Side-chain changes in a minibinder designed against SdhE

The starting design is a helical minibinder of 94 residues, and it has no reliably predicted position on its target, the bacterial FAD assembly factor SdhE. All structures and effects on binding described here come from calculation, and none has been measured.

Target sequence: MTTEAELNRLKWQCRRGMLELDLFLQNFLEGSYNKLPQKDQGLFAELLSNTDQDLYAWLTGQEEPSNEAFKRMVKLIRQQPKTIF

Starting binder sequence: HVVDEIMRLFEEAVRLARSGDRAGAHATMREIRERIKELARRHFTDEQREEAQDLFLDFHFRVFFGKSPSGEPSPEERRLIRAMRDLLRRVLAQ

In silico complex, binder last:
């Protein structure tokens, strides 16, 4: 069960200062994170420790993570509707 | 012509990013997004919206994380700009 303090920390970690990256991460945190098994919630939190360049490249489909668990998590995040336009 | 205006903004975003004006490049990308968003509301099918989003995100990535020796768009950036232009022209012609 994610505590309020943990959720607030995640909200801060999802603010990367790039609009498109922030939208991917914040939309997933708000709409899908709570529905994940605890293991996958931990994986999402771990994913946020990667650089902005890596996250952007993965979430826009330019590159794939070498880590198979991150590859799965990125696919879940990318499956949500895009809200750019 | 609205499509030509949008294409000039794409090129301006490259120039600003390559000159080190990162804030200006971000502002220009926001302007592009707003102009395309207005067209999307009125004219895009779901498929056209998805295509435009993929092109925009790919271009945005290349502008801020790509490498180019000049202020001119790279061949990859030019291809993305042309693809977006062609999409917007098709949308407005239907």
């Amino acid at each position: 069960m994610t505590t309020e303090a943990e959720l607030n920390r995640l909200k801060w970690q999802c603010r990367r200062g790039m609009l498109e990256l922030d939208l991917f991460l914040q939309n997933f945190l708000e709409g899908s994170y709570n529905k994940l098994p605890q293991k996958d919630q931990g994986l999402f939190a771990e994913l946020l420790s990667n650089t902005d360049q890596d996250l952007y490249a993965w979430l826009t489909g330019q590159e794939e993570p070498s880590n198979e668990a991150f590859k799965r998590m990125v696919k879940l995040i990318r499956q949500q509707p895009k809200t750019i336009f | 012509h609205v499509v030509d205006e949008i294409m000039r903004l794409f090129e301006e975003a490259v120039r600003l990013a390559r000159s080190g004006d990162r804030a200006g490049a971000h502002a220009t990308m926001r302007e592009i997004r707003e102009r395309i968003k207005e067209l999307a509301r009125r004219h895009f099918t779901d498929e056209q919206r998805e295509e435009a989003q993929d092109l925009f995100l790919d271009f945005h990535f290349r502008v801020f994380f790509g490498k180019s020796p000049s202020g001119e768009p790279s061949p990859e950036e030019r291809r993305l700009i042309r693809a977006m232009r062609d999409l917007l022209r098709r949308v407005l012609a239907q």

Each mutant is made from, and compared with, the best design so far, called the reference. All changes are in the binder.

(1) R49K shortens a basic side chain in helix 3, and D58G removes an acidic one from the same helix. Neither original residue has defined contacts. Predicted binding is essentially unchanged, and the mutant still has no settled position on the target. The starting design remains the reference.

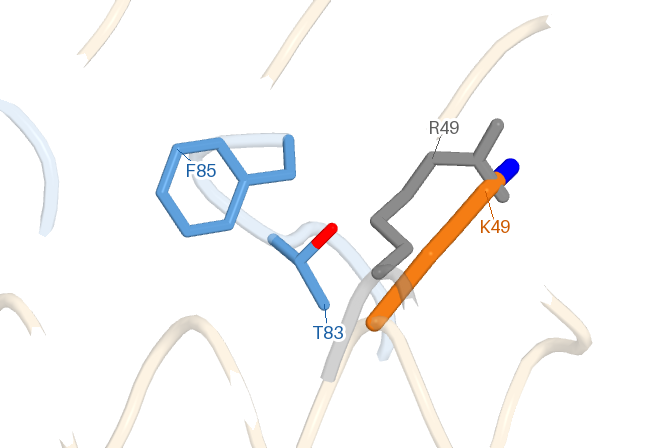
R49K near target Thr83 and Phe85, with the old side chain in gray, the new one in orange and target residues in blue. In every panel, a dashed line is a polar contact in that particular model; the description keeps to bonds found in a majority of the models.

(2) Q53W puts a bulky indole in place of Gln53, a polar helix 3 residue with no assignable partner. The calculation disfavors this mutant. Its placement remains uncertain, so no particular contact accounts for the decline.

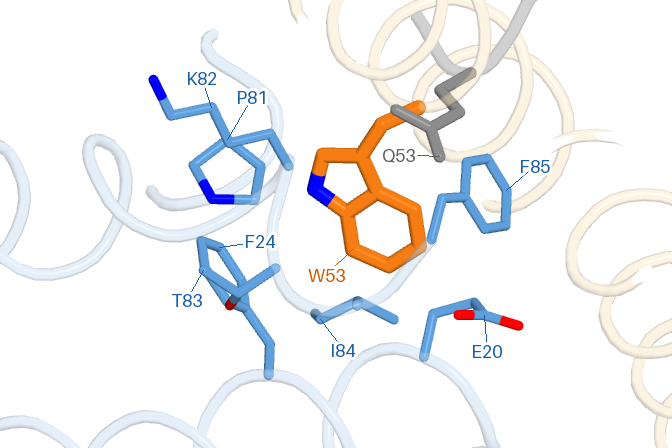
Q53W with target Glu20, Phe24 and the stretch from Pro81 to Phe85.

(3) Q53L replaces the same glutamine with a nonpolar side chain of similar size. The mutant is a poorer predicted binder, again without a dependable pose. Since leucine and tryptophan both fall short, the loss of the amide may matter more than added bulk.

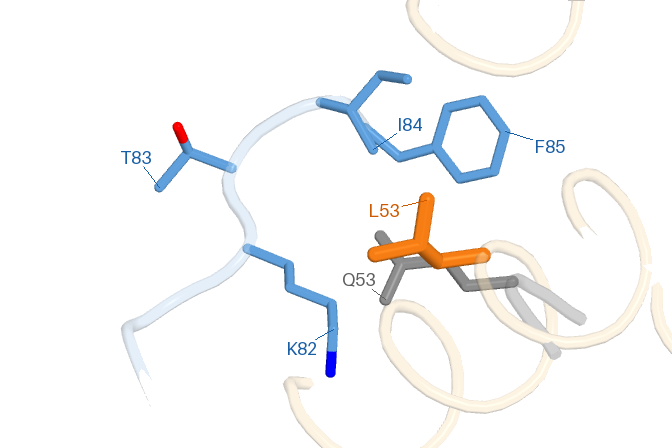
Q53L beside target Lys82, Thr83, Ile84 and Phe85.

(4) E50S trades an acidic side chain in helix 3, so far without a known partner, for a small hydroxyl. The calculation finds little to choose between mutant and reference. No clear interface emerges, and the change is not kept.

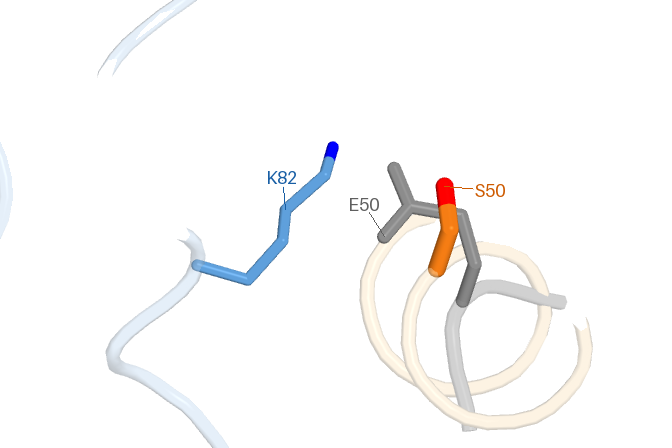
E50S and target Lys82.

(5) Q53Y and F65Y introduce tyrosines at positions in helix 3 whose contacts are still undefined. The pair is computed to be unfavorable, and the binder remains unplaced. The effects cannot be separated, although the result agrees with the other replacements of Gln53.

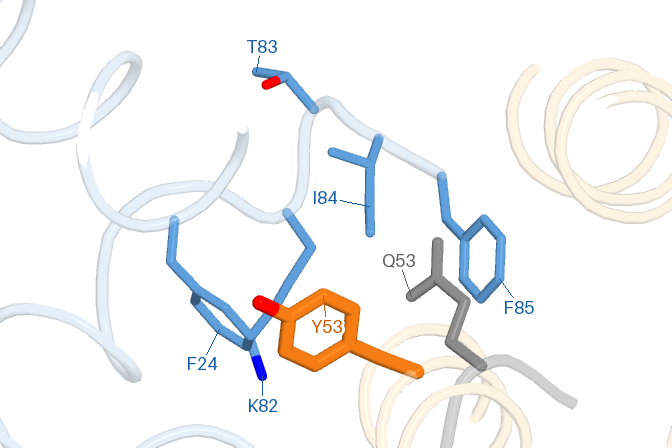
Q53Y with target Phe24 and Lys82 through Phe85.

(6) F61V and F65G strip aromatic rings from neighboring turns of helix 3, where no contacts can yet be assigned. By the model, this mutant is less likely to bind. It has no trustworthy pose, but the changes remove nonpolar surface, and glycine also tends to destabilize a helix.

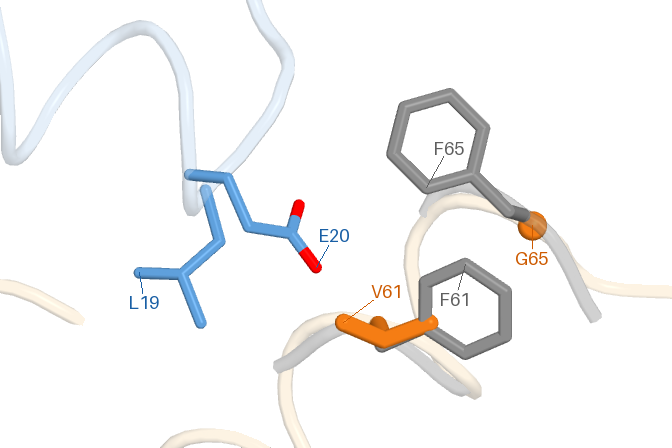
F61V and F65G near target Leu19 and Glu20, with the old binder laid onto the new pose.

(7) A52V enlarges a small helix 3 residue that has no established partner. The mutant is expected to be a weaker binder, and its placement is unresolved. Valine suits a helix less well than alanine and needs more room, either of which could contribute.

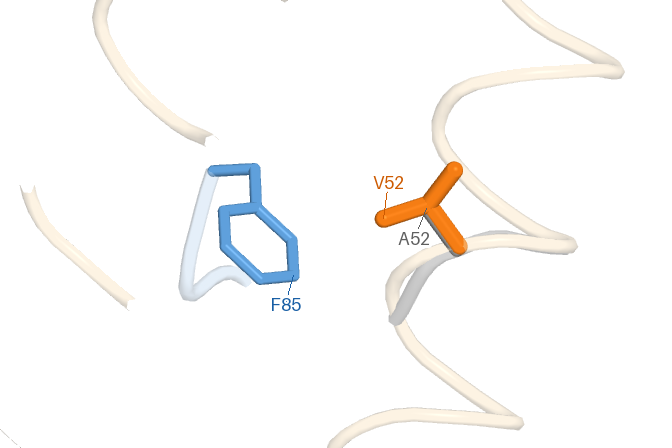
A52V near target Phe85, with the old binder superimposed on the new pose.

(8) H60V replaces a polar imidazole in helix 3, also without defined contacts, with a compact hydrophobic group. The change is computed to be favorable, and the binder now takes up a well-defined position. Val60 rests against target Glu20 and Tyr56, while other residues of helices 2 and 3 gather around the target's C-terminal Ile84 and Phe85. Valine probably fits between the tyrosine ring and the carbon chain of the glutamate more easily than histidine, whose polar atoms are costly to bury. This mutant becomes the reference.

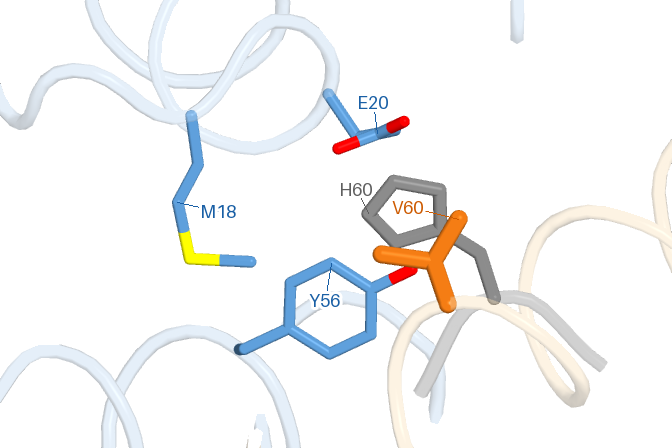
H60V among target Met18, Glu20 and Tyr56.

(9) I36D places a charge in helix 2, where Ile36 touches target Phe85. It is combined with F56L in helix 3, where the binder's Phe56 lies against target Glu20, Ile84 and Phe85. The calculation strongly disfavors the pair, and the defined pose is lost. Both changes erode the nonpolar surroundings of target Phe85, which is a plausible cause, but their separate shares are unknown.

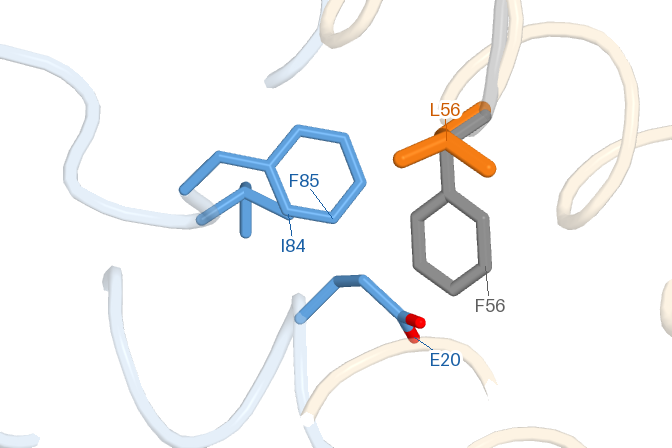
F56L with target Glu20, Ile84 and Phe85, the mutant being laid onto the earlier design's pose.

(10) F61L removes the helix 3 ring that meets target Tyr56, Ala57 and Gln62, while keeping the position hydrophobic. The result is a poorer predicted binder that can no longer be placed with confidence. A broad, flat ring seems to cover this patch better than a branched aliphatic side chain, which would also fit the earlier mutant containing F61V.

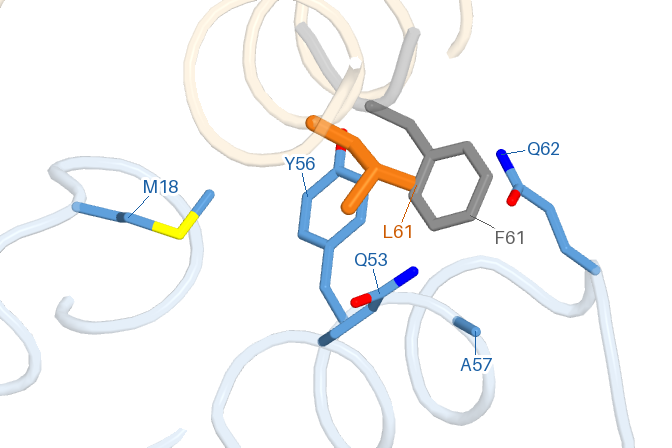
F61L with target Met18, Gln53, Tyr56, Ala57 and Gln62.

(11) Q53L is now made in the Val60 background. Here the binder's Gln53 lies along target Ile84 and Phe85 and hydrogen bonds to their backbone. By the model, the mutant is much less likely to bind, and it has no stable placement. Leucine offers nonpolar contact but cannot hydrogen bond through its side chain. The glutamine amide probably holds the target's tail in register, a role that tryptophan and tyrosine, with their different shapes, would also fill poorly.

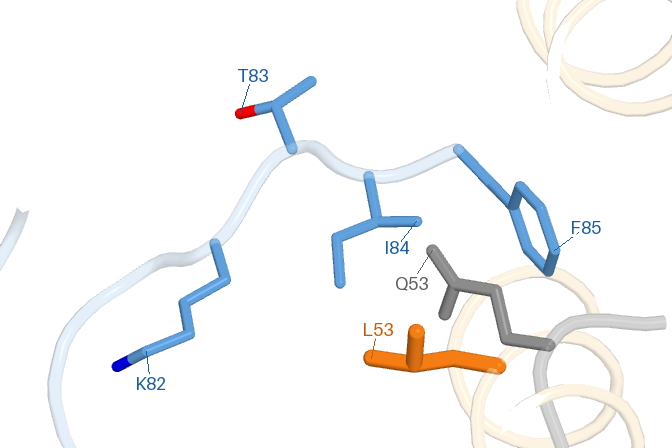
Q53L in the Val60 background, beside target Lys82 through Phe85.

(12) A40S adds a hydroxyl to a helix 2 residue that only grazes target Phe85. The computed effect on binding is about neutral. Ser40 makes fuller contact with Phe85, but a small polar group at this edge apparently adds little. Ala40 is retained.

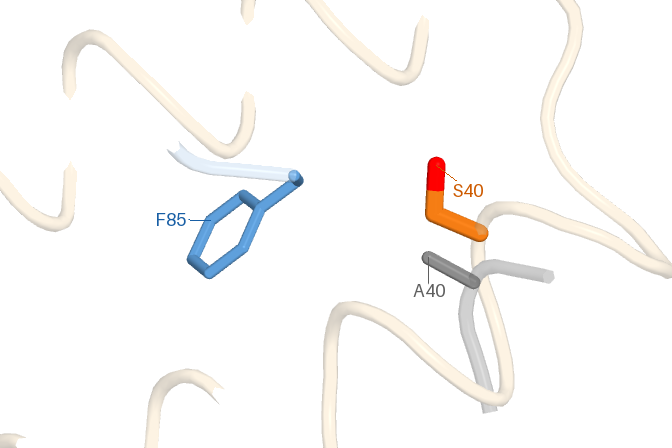
A40S next to target Phe85.

(13) A23E adds a charge at a helix 2 position with no persistent target contact. F61Y adds a hydroxyl to the ring that meets target Tyr56, Ala57 and Gln62. This mutant is expected to be a stronger binder and becomes the reference with both changes. Glu23 stays clear of the interface, and Tyr61 keeps the same neighbors without a new hydrogen bond to the target. Tyrosine may suit the partly polar patch, or glutamate may help the binder's own helix; the contacts do not settle which.

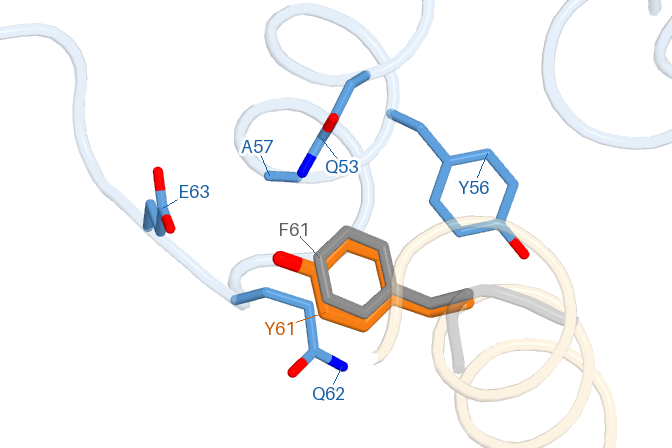
F61Y with target Gln53, Tyr56, Ala57, Gln62 and Glu63.

(14) R33I and D58I replace charged residues with isoleucine. Arg33, in helix 2, touches target Leu19, Ile84 and Phe85 and hydrogen bonds to the backbone of Thr83 and Ile84. Asp58, in helix 3, hydrogen bonds to target Gln62. The combination is computed to be unfavorable. Ile33 still reaches Ile84 and Phe85 but loses Leu19 and the backbone bonds, and Ile58 merely touches Gln62. Elsewhere, binder Arg62 gains a hydrogen bond to target Gln62 and binder Phe65 meets target Asp52, while binder Leu57 loses contact with target Thr60. The new contacts apparently do not repay the losses. Removing Asp58 made little difference in the first mutant, which points toward Arg33, but that comparison lacked a defined interface.

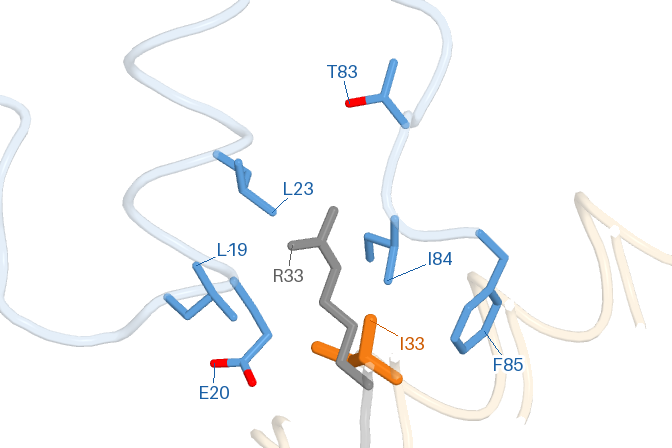
R33I with target Leu19, Glu20, Leu23, Thr83, Ile84 and Phe85.

(15) I36F enlarges the helix 2 residue that touches target Phe85. Y61F takes the hydroxyl back off the ring next to target Tyr56, Ala57 and Gln62. The mutant is a far poorer predicted binder. Both new residues keep their predecessors' partners, and binder Phe65 picks up target Asp52. However, the hydrogen bonds from binder Arg33 to the target's Thr83 backbone and from binder Asp58 to target Gln62 disappear. Phe61 was compatible with a defined pose earlier, so crowding of the target's tail by Phe36 is a reasonable suspicion, though the reversion may contribute too.

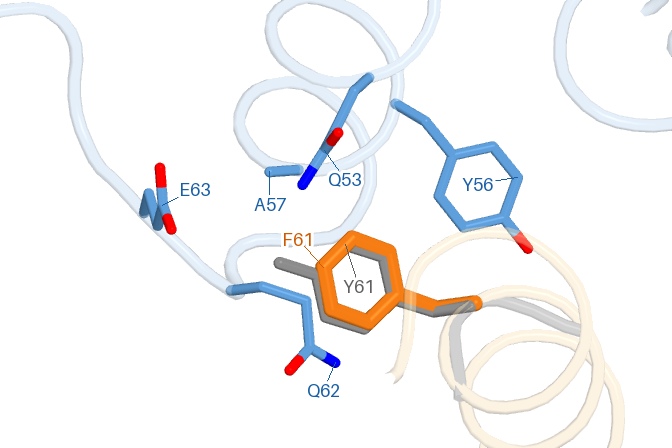
Y61F with target Gln53, Tyr56, Ala57, Gln62 and Glu63.

(16) F56Y adds a hydroxyl to the binder's Phe56, whose ring contacts target Glu20, Ile84 and Phe85. The calculation strongly favors this change. The binder's Tyr56 preserves those contacts and also hydrogen bonds to Glu20. The likely advantage is that the ring continues to support the hydrophobic tail while the hydroxyl gives a nearby carboxylate a polar partner. Leucine, tried earlier alongside I36D, provides neither ring nor hydroxyl. The mutant becomes the reference.

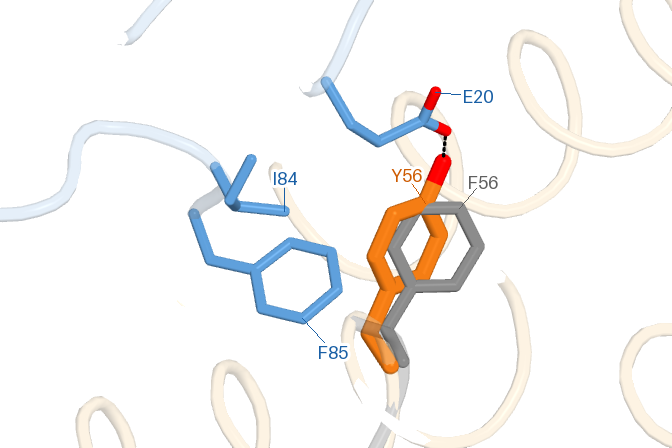
F56Y with target Glu20, Ile84 and Phe85.

(17) L57F enlarges a residue in the middle of helix 3. Leu57 is surrounded by target Glu20, Phe24, Tyr56, Thr60, Lys82 and Ile84, and its backbone hydrogen bonds to target Tyr56. The mutant is expected to be a much weaker binder. Phe57 keeps the backbone bond and all these neighbors except Lys82, but nearby polar links break. Binder Gln53 loses its hydrogen bond to the Phe85 backbone, Asp54 its salt bridge to Lys82, and Asp58 its hydrogen bond to Gln62. The ring is probably too large for the pocket and displaces the surrounding groups. Leu57 is retained.

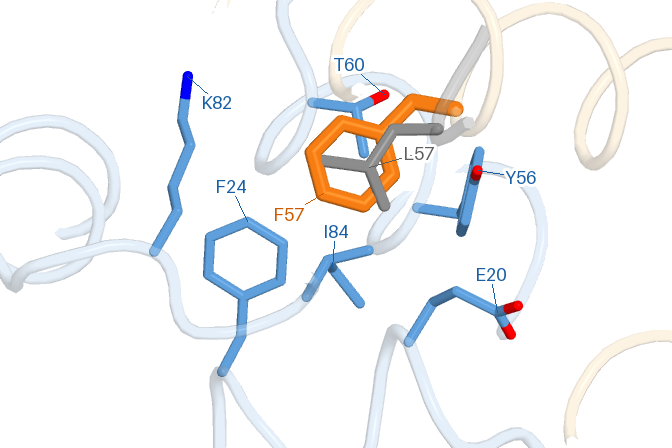
L57F among target Glu20, Phe24, Tyr56, Thr60, Lys82 and Ile84.

The best design overall is mutant 16, which carries A23E, F56Y, H60V and F61Y. It is a far better predicted binder than the starting design, and its modelled interface is well defined.

Final binder sequence: HVVDEIMRLFEEAVRLARSGDREGAHATMREIRERIKELARRHFTDEQREEAQDLYLDFVYRVFFGKSPSGEPSPEERRLIRAMRDLLRRVLAQ

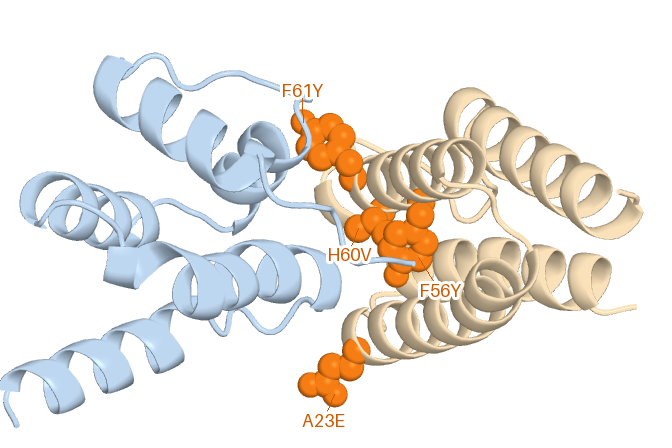
The final complex, with the target in pale blue, the binder in pale orange and side chains that differ from the start as orange spheres.

The predictions favor a binder that cradles the target's C-terminal tail between helices 2 and 3. Binder Ile36, Lys37, Ala52 and Tyr56 line the space around target Phe85, while Arg33, Arg49 and Gln53 hydrogen bond to the tail's backbone. Glutamine is preferred at 53 over every replacement tried. Binder Glu50 and Asp54 form salt bridges with target Lys82, although removing Glu50 had little effect before a pose was established.

Along helix 3, the predictions favor tyrosine at 56 to hydrogen bond with target Glu20, leucine at 57 to fill the pocket by target Phe24, and a compact hydrophobic residue such as valine at 60. Position 61 suits an aromatic ring, possibly tyrosine best, against target Tyr56, Ala57 and Gln62. Binder Asp58 also bonds to Gln62, and Phe65 extends the contact to target Met18, Asp52, Gln53 and Tyr56.

The changes to avoid, by the model, are extra bulk at 52 or 57, histidine at 60, and loss of the amide at 53 or the ring at 61. Paired changes also caution against charge or bulk at 36 and against isoleucine in place of the hydrogen-bonding residues at 33 and 58. Throughout, the calculation favors closely fitted nonpolar side chains that leave the surrounding hydrogen bonds intact.